Shaping a nanobody against ThiS

A glutamate sits on a strand of ThiS, its negative charge right next to a run of hydrophobic residues. That strand, its neighbors and the loops between them form the site studied here. The target is the sulfur carrier protein ThiS from a Verrucomicrobiota bacterium, and the binder is a nanobody. All structures and outcomes here come from computer models, and none is a measurement.

Target sequence: MKTEMGKIIVNGEMRECLLPCTVADLLKELDLKPTQVVVERNGEVLPKARMASVLLHHGDSVEIILPVAGG

Starting nanobody: QVQLAESGGGLVQAGGSLRLSCAASGRISSFHFLGWFRQAPGKERDFVAGIFTSDGETYYADSVKGRFTITRDNYKNTLYLQMDSLKPEDTAVYYCKGRTGSGRYGGGYSVWGQGTLVTVSS

In silico complex, binder last:
Amino acid sequence: MKTEMGKIIVNGEMRECLLPCTVADLLKELDLKPTQVVVERNGEVLPKARMASVLLHHGDSVEIILPVAGG
Amino acid sequence: QVQLAESGGGLVQAGGSLRLSCAASGRISSFHFLGWFRQAPGKERDFVAGIFTSDGETYYADSVKGRFTITRDNYKNTLYLQMDSLKPEDTAVYYCKGRTGSGRYGGGYSVWGQGTLVTVSS
């Protein structure tokens, strides 16, 4: 099991981090909970149930969307 | 918003080469990130190669390092992917992506092209 510094794109910003890591790990680093957000990985919505198991790799593009409360 | 369109896909024999183009309807310099992704049948869309436009740094998925080269031409507003030493496992629909400057949640935008099919025969 290897981790190494790599790059991912989060909402258009480059983020260096040890990869691979889970989507849940990323959210924790950003002080966000899976219940607060919708996450797309490489253009595809990621169900909340999969966030703790889906790995991010070098180059992955993540969009974190906070739904508008009370709209 | 800038739109993206891929071209250059096709059928090629293993060991061959192919160059993909991603034409933008406007300035690609407006993107912080430009990159190529691919989706093989039955698989999720995965990263291939990218450029961070602020410093021009390029990076690649391990599976394509040394074989693929990403470049851009800001004058022509085109992103390229030169694919050499192609393997059957490179068969996929290839998509280009642009992402503008960030903002917290809802800042900027991202755009994907429609995709271009690359088939590598053994």

Numbering runs sequentially along each chain, without an antibody scheme. The glutamate is the target's E63, which starts out paired with the binder's K97 and R99. Nearby, binder aromatics lie against target I9, M14, H58, I64 and L66. Each round makes substitutions in the working design, the best nanobody so far, and is compared with it.

What happens with E57Y+Y59E+R99T+Y105I, spread over CDR2 and CDR3?

Prediction: The variant comes out far behind. Binder E57 was grazing target K7, Y59 lay against target H58, R99 formed a salt bridge with target E63, and Y105 covered target L32, I64 and L66. No reliable pose emerges for the variant, so its contacts are unknown, and no single substitution can be blamed.

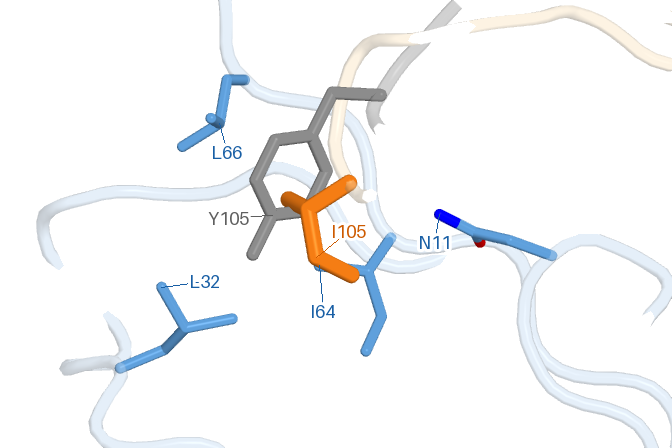
Y105I is shown near target N11, L32, I64 and L66, with the old side chain gray, the new one orange and the target's residues blue. The close-ups each come from a single predicted structure, whose polar contacts are dashed; only those that persist from model to model count as bonds in the text.

How does R99Y, in CDR3, fare alone?

Prediction: It comes out behind. Besides pairing with target E63, the arginine hydrogen-bonds to the backbone of target N11 and rests against N11 and G12. Tyrosine offers bulk and a hydroxyl but no charge, which may be the problem, though the model cannot place this variant with confidence.

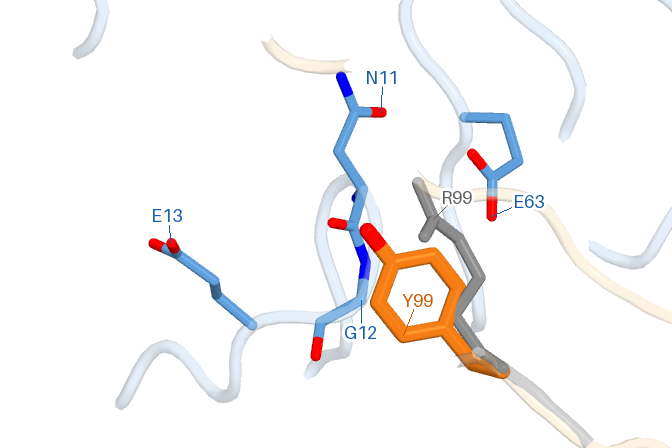
R99Y is overlaid on the earlier pose, near target N11, G12, E13 and E63.

What about R99Y+T100R+G103T+S110R, all in CDR3?

Prediction: This set falls far behind, with no dependable pose. Binder T100, G103 and S110 only brushed target G12, N11 and E63, respectively. Two new arginines do not make up for the one removed, suggesting that extra positive charge elsewhere in the loop is not enough.

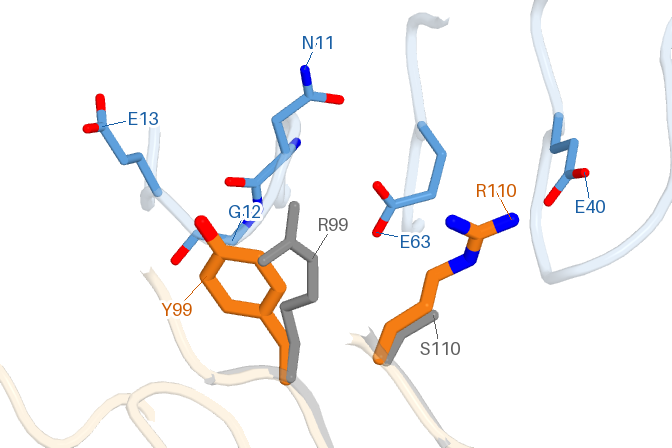
R99Y and S110R are overlaid on the earlier pose, near target N11, G12, E13, E40 and E63.

What does T100Y do in CDR3?

Prediction: The working design stays ahead of it. The threonine had only slight contact with target G12, and the variant's pose is uncertain. A large ring might disturb the loop, but the contacts give no explanation.

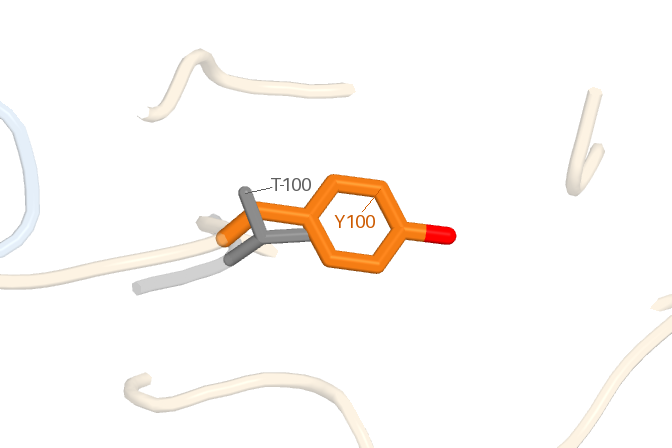
T100Y is overlaid on the earlier pose, with no target residue close enough to draw.

How does R99L compare?

Prediction: Leucine comes out far behind, and the variant has no trustworthy pose. This side chain can mimic the greasy stem of arginine but can neither pair with target E63 nor donate a hydrogen bond to target N11. Hydrophobic contact alone seems insufficient here.

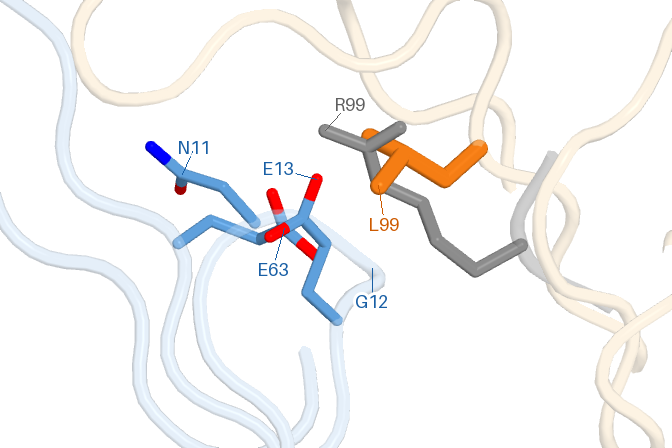
R99L is shown near target N11, G12, E13 and E63.

What follows from H32N+F33R+T100S+Y105K, in CDR1 and CDR3?

Prediction: The combination lands far behind. Binder H32 and T100 hardly reached target G12, while F33 lay on target I9 and Y105 on the L32, I64 and L66 patch. Putting charges against those hydrophobic surfaces is plausibly costly, but four simultaneous changes and an unresolved pose leave that unproven.

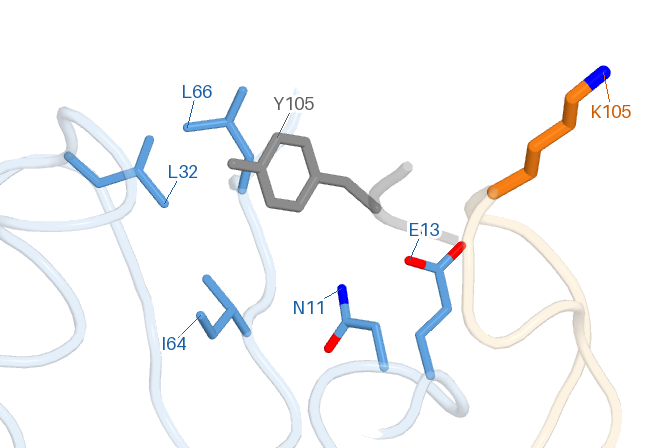
Y105K is overlaid on the earlier pose, near target N11, E13, L32, I64 and L66.

And F33Y+Y59R+T100K+Y105T, across all three CDRs?

Prediction: These come out far behind, without a settled pose. Position 33 keeps a ring, but the binder gives up the tyrosines that met target H58 and the patch around L66, and adds a lysine near target G12. Threonine may be too small for that patch, although its effect is not isolated.

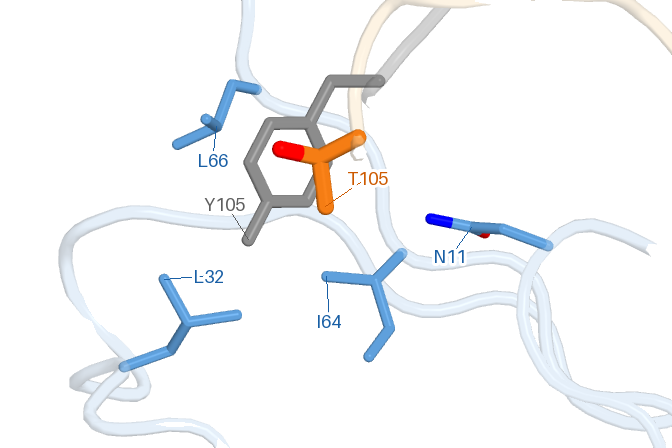
Y105T is shown near target N11, L32, I64 and L66.

Where does S102R, in CDR3, end up?

Prediction: It ends up behind. The serine sat at the edge of target N11 and E13. Arginine could in principle pair with that glutamate, but no convincing pose appears, and the reason for the setback is unclear.

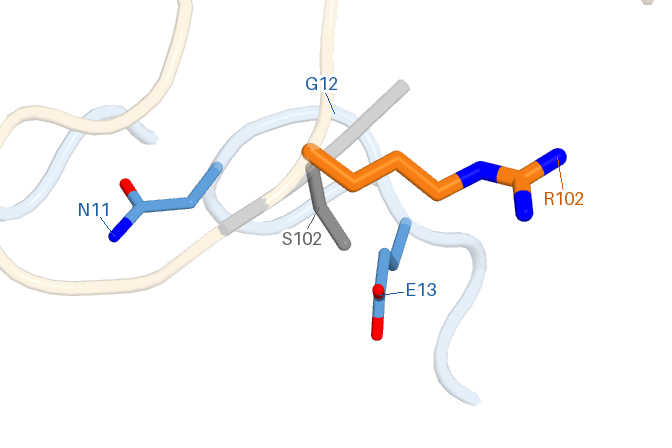
S102R is shown near target N11, G12 and E13.

What is the effect of K97F, at the base of CDR3?

Prediction: The variant trails by a wide margin. The lysine lies against target S61, hydrogen-bonds to it and forms a salt bridge with target E63. Phenylalanine can make neither polar interaction, a likely cause of the loss, though its own placement is uncertain.

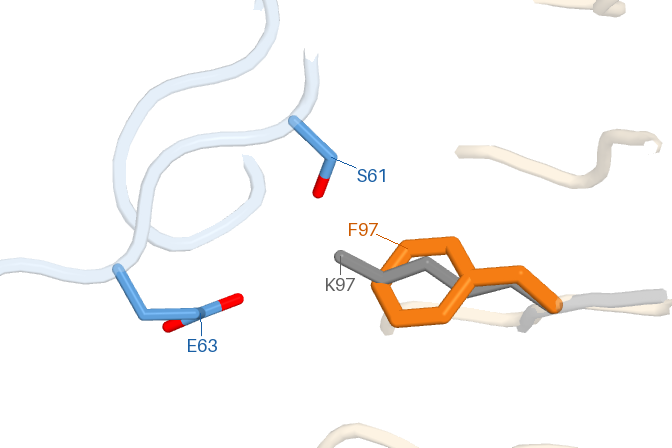
K97F is overlaid on the earlier pose, near target S61 and E63.

How about S110T, toward the end of CDR3?

Prediction: This one comes out behind. The serine only skimmed target E63, and threonine keeps the hydroxyl while adding a methyl group. With no firm pose for the variant, the contacts do not account for the result.

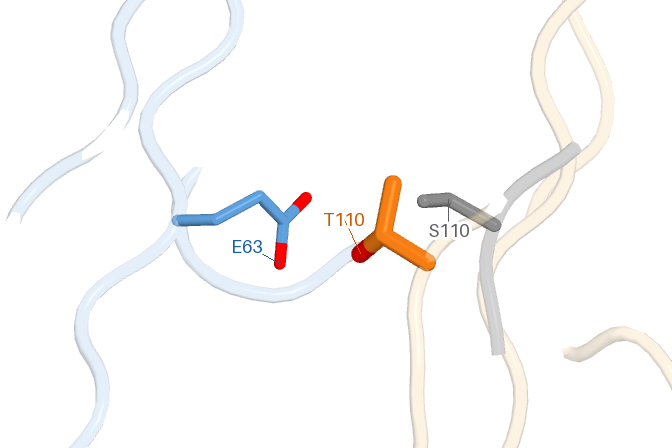
S110T is shown near target E63.

What does F52M do in CDR2?

Prediction: Methionine comes out ahead and joins the working design. It lies against target I9 and M14, as phenylalanine did, while binder Y105 loses contact with target I64. A flexible chain may fit these hydrophobic partners better than a rigid ring, but the contacts alone do not explain the gain.

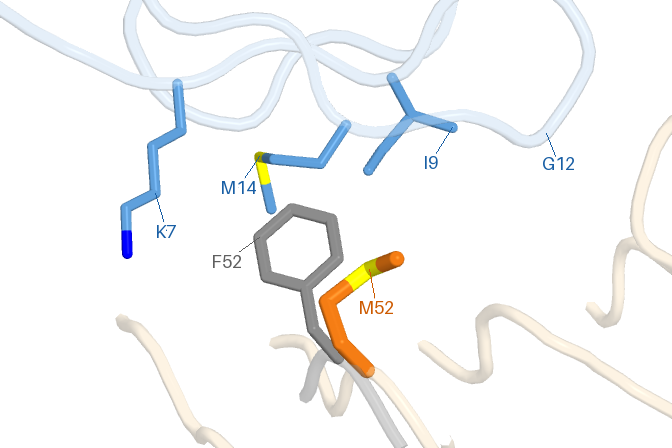
F52M is shown near target K7, I9, G12 and M14.

How does Y59L, also in CDR2, fare?

Prediction: The variant comes out ahead, so L59 is carried forward with M52. Tyrosine was resting on target H58 and G59, whereas leucine meets target K7 and M14. The compact side chain probably suits the methionine and the lysine's hydrocarbon stem, extending the nonpolar contact made by binder M52.

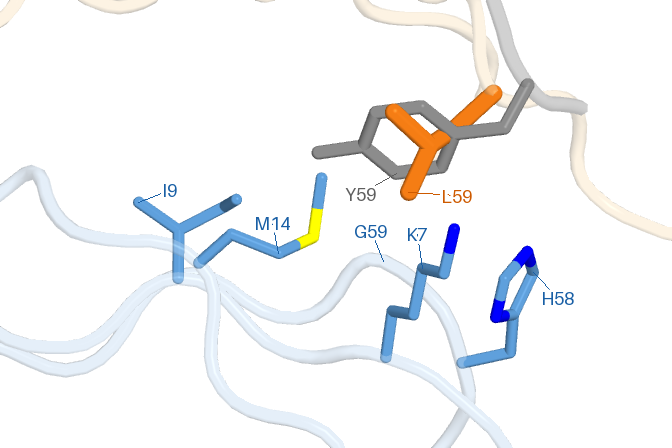
Y59L is shown near target K7, I9, M14, H58 and G59.

What happens with R99T on this working design?

Prediction: It drops far behind. Threonine touches only target G12, losing arginine's contacts with N11 and E63. Binder S110 gains a hydrogen bond to target E63, and binder S102 trades its backbone-mediated bonds with target N11 and E13 for a different bond and packing with E13. These adjustments apparently cannot replace a long, charged side chain.

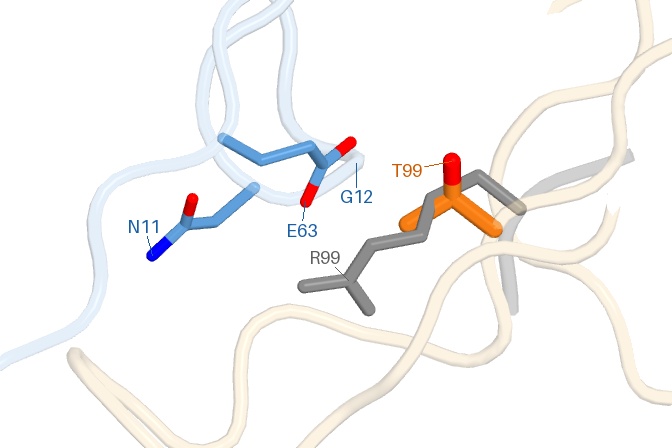
R99T is shown near target N11, G12 and E63.

And R99N?

Prediction: Asparagine comes out far behind. It touches target G12 and hydrogen-bonds to E63, but the salt bridge and the N11 contacts are gone. Binder Y105 regains target I64, while binder S102 loses its bonds to target N11 and E13, and binder R45 its backbone bond to target R41. A neutral hydrogen bond seems a poor replacement for the charge pair.

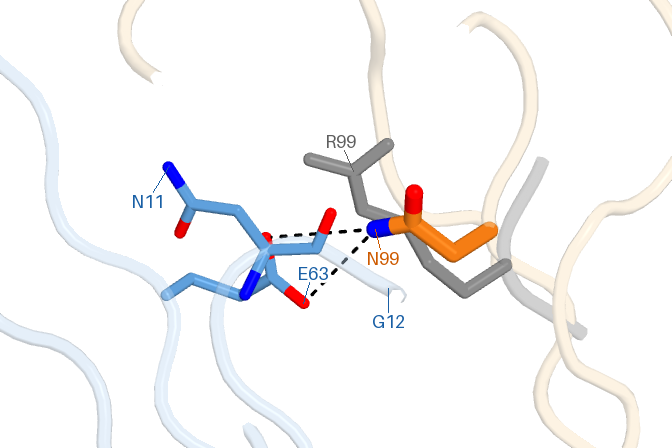
R99N is shown near target N11, G12 and E63.

What comes of H32K+E57D+R99Q+S102N, across the three CDRs?

Prediction: Together they fall far behind. Binder H32, by now hydrogen-bonded to target E13, becomes a lysine that forms a salt bridge with it. Binder D57 keeps the salt bridge that E57 has acquired with target K7. Binder Q99 retains only target G12, and N102 loses serine's bonds to target N11 and E13. Binder Y105 picks up target L66, and S110 bonds to target E63. Given the single substitutions at 99, losing that arginine is the likeliest cause.

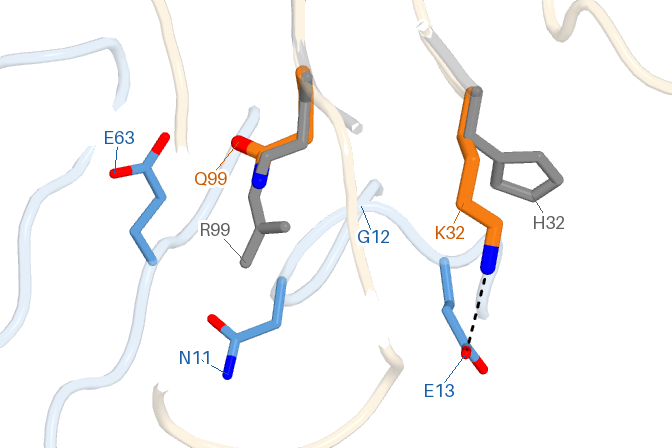
R99Q and H32K are shown near target N11, G12, E13 and E63.

How does H32S+E57W+L59W+S102H compare?

Prediction: It comes out far behind. Binder S32 bonds to the backbone of target G12 instead of to E13. Binder W57 trades the salt bridge with target K7 for packing on K7 and M14, and W59 leaves K7 to cover target I9, M14 and H58. Binder H102 merely grazes target N11 and E13. Elsewhere, binder Y105 gains target L32 and I64, while R45 loses its bond to target R41 and K97 its packing on target S61. The added bulk may not repay the lost polar interactions, but the four effects cannot be separated.

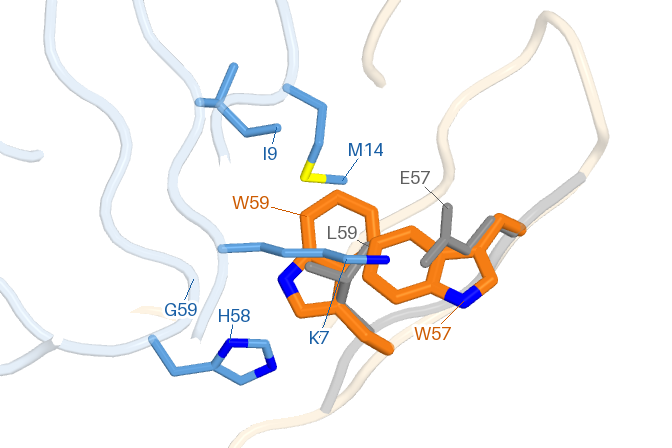
L59W and E57W are shown near target K7, I9, M14, H58 and G59.

What about H32I+F33Y+S54R+S102N, across the three CDRs?

Prediction: This set comes out ahead, and all four enter the working design. Binder I32 swaps a hydrogen bond to target E13 for packing on G12 and E13, and Y33 keeps target I9 while adding G12. Binder R54 forms a salt bridge with target E13, where serine had no lasting contact, and N102 gives up the bonds to target N11 and E13. Binder Y105 gains target L32 and I64.

There are costs: binder R45 and D46 lose their links to target R41, binder K97 loses packing on target S61, and binder E44 approaches the like-charged target E44. Covering target G12 and pairing with E13 may outweigh these, but no substitution earns the credit alone. F33Y and S102N each also appeared in a set that fell behind.

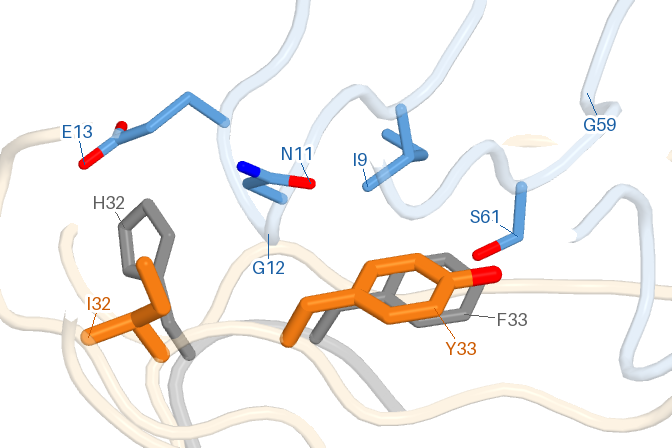
F33Y and H32I are shown near target I9, N11, G12, E13, G59 and S61.

The best design overall carries H32I+F33Y+F52M+S54R+Y59L+S102N. It comes out far ahead of the starting nanobody in the prediction, with a confidently modelled interface.

Final nanobody: QVQLAESGGGLVQAGGSLRLSCAASGRISSFIYLGWFRQAPGKERDFVAGIMTRDGETLYADSVKGRFTITRDNYKNTLYLQMDSLKPEDTAVYYCKGRTGNGRYGGGYSVWGQGTLVTVSS

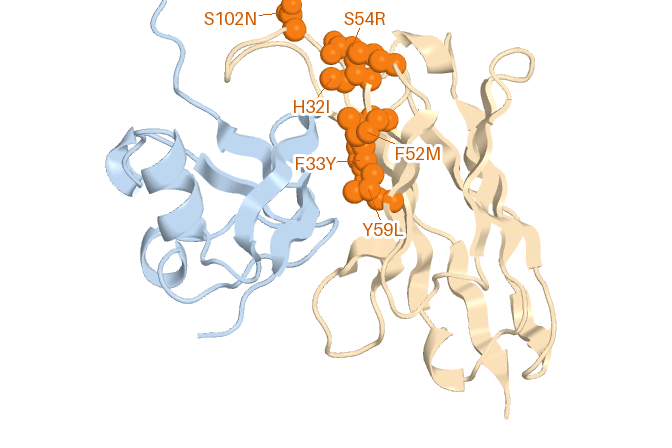
The final complex is shown with the target pale blue, the binder pale orange and the side chains that differ from the start as orange spheres.

What does this target want from a binder?

Above all, the predictions favor two long, positive side chains at target E63: binder K97, which also bonds to target S61, and binder R99, which also lies along target N11 and G12. Every replacement tried at either position is neutral, and every one falls behind.

Against target K7, I9 and M14, they favor medium-sized hydrophobic residues, M52 and L59, with binder E57 pairing with K7. Binder I32, Y33 and R54 around target G12 and E13 are supported as a group, along with N102. Binder Y105 on target L32, I64 and L66 looks worth keeping, though it is never changed alone. The framework contributes too, untested by substitution: binder F37, R45 and W112 gather around target N42, and binder E44 pairs with target R41 and R50.

The predictions argue against removing the charge at 97 or 99 and, less directly, against paired tryptophans at 57 and 59. They also discourage treating lightly touching CDR3 positions as free space, since T100Y, S102R and S110T each come out behind.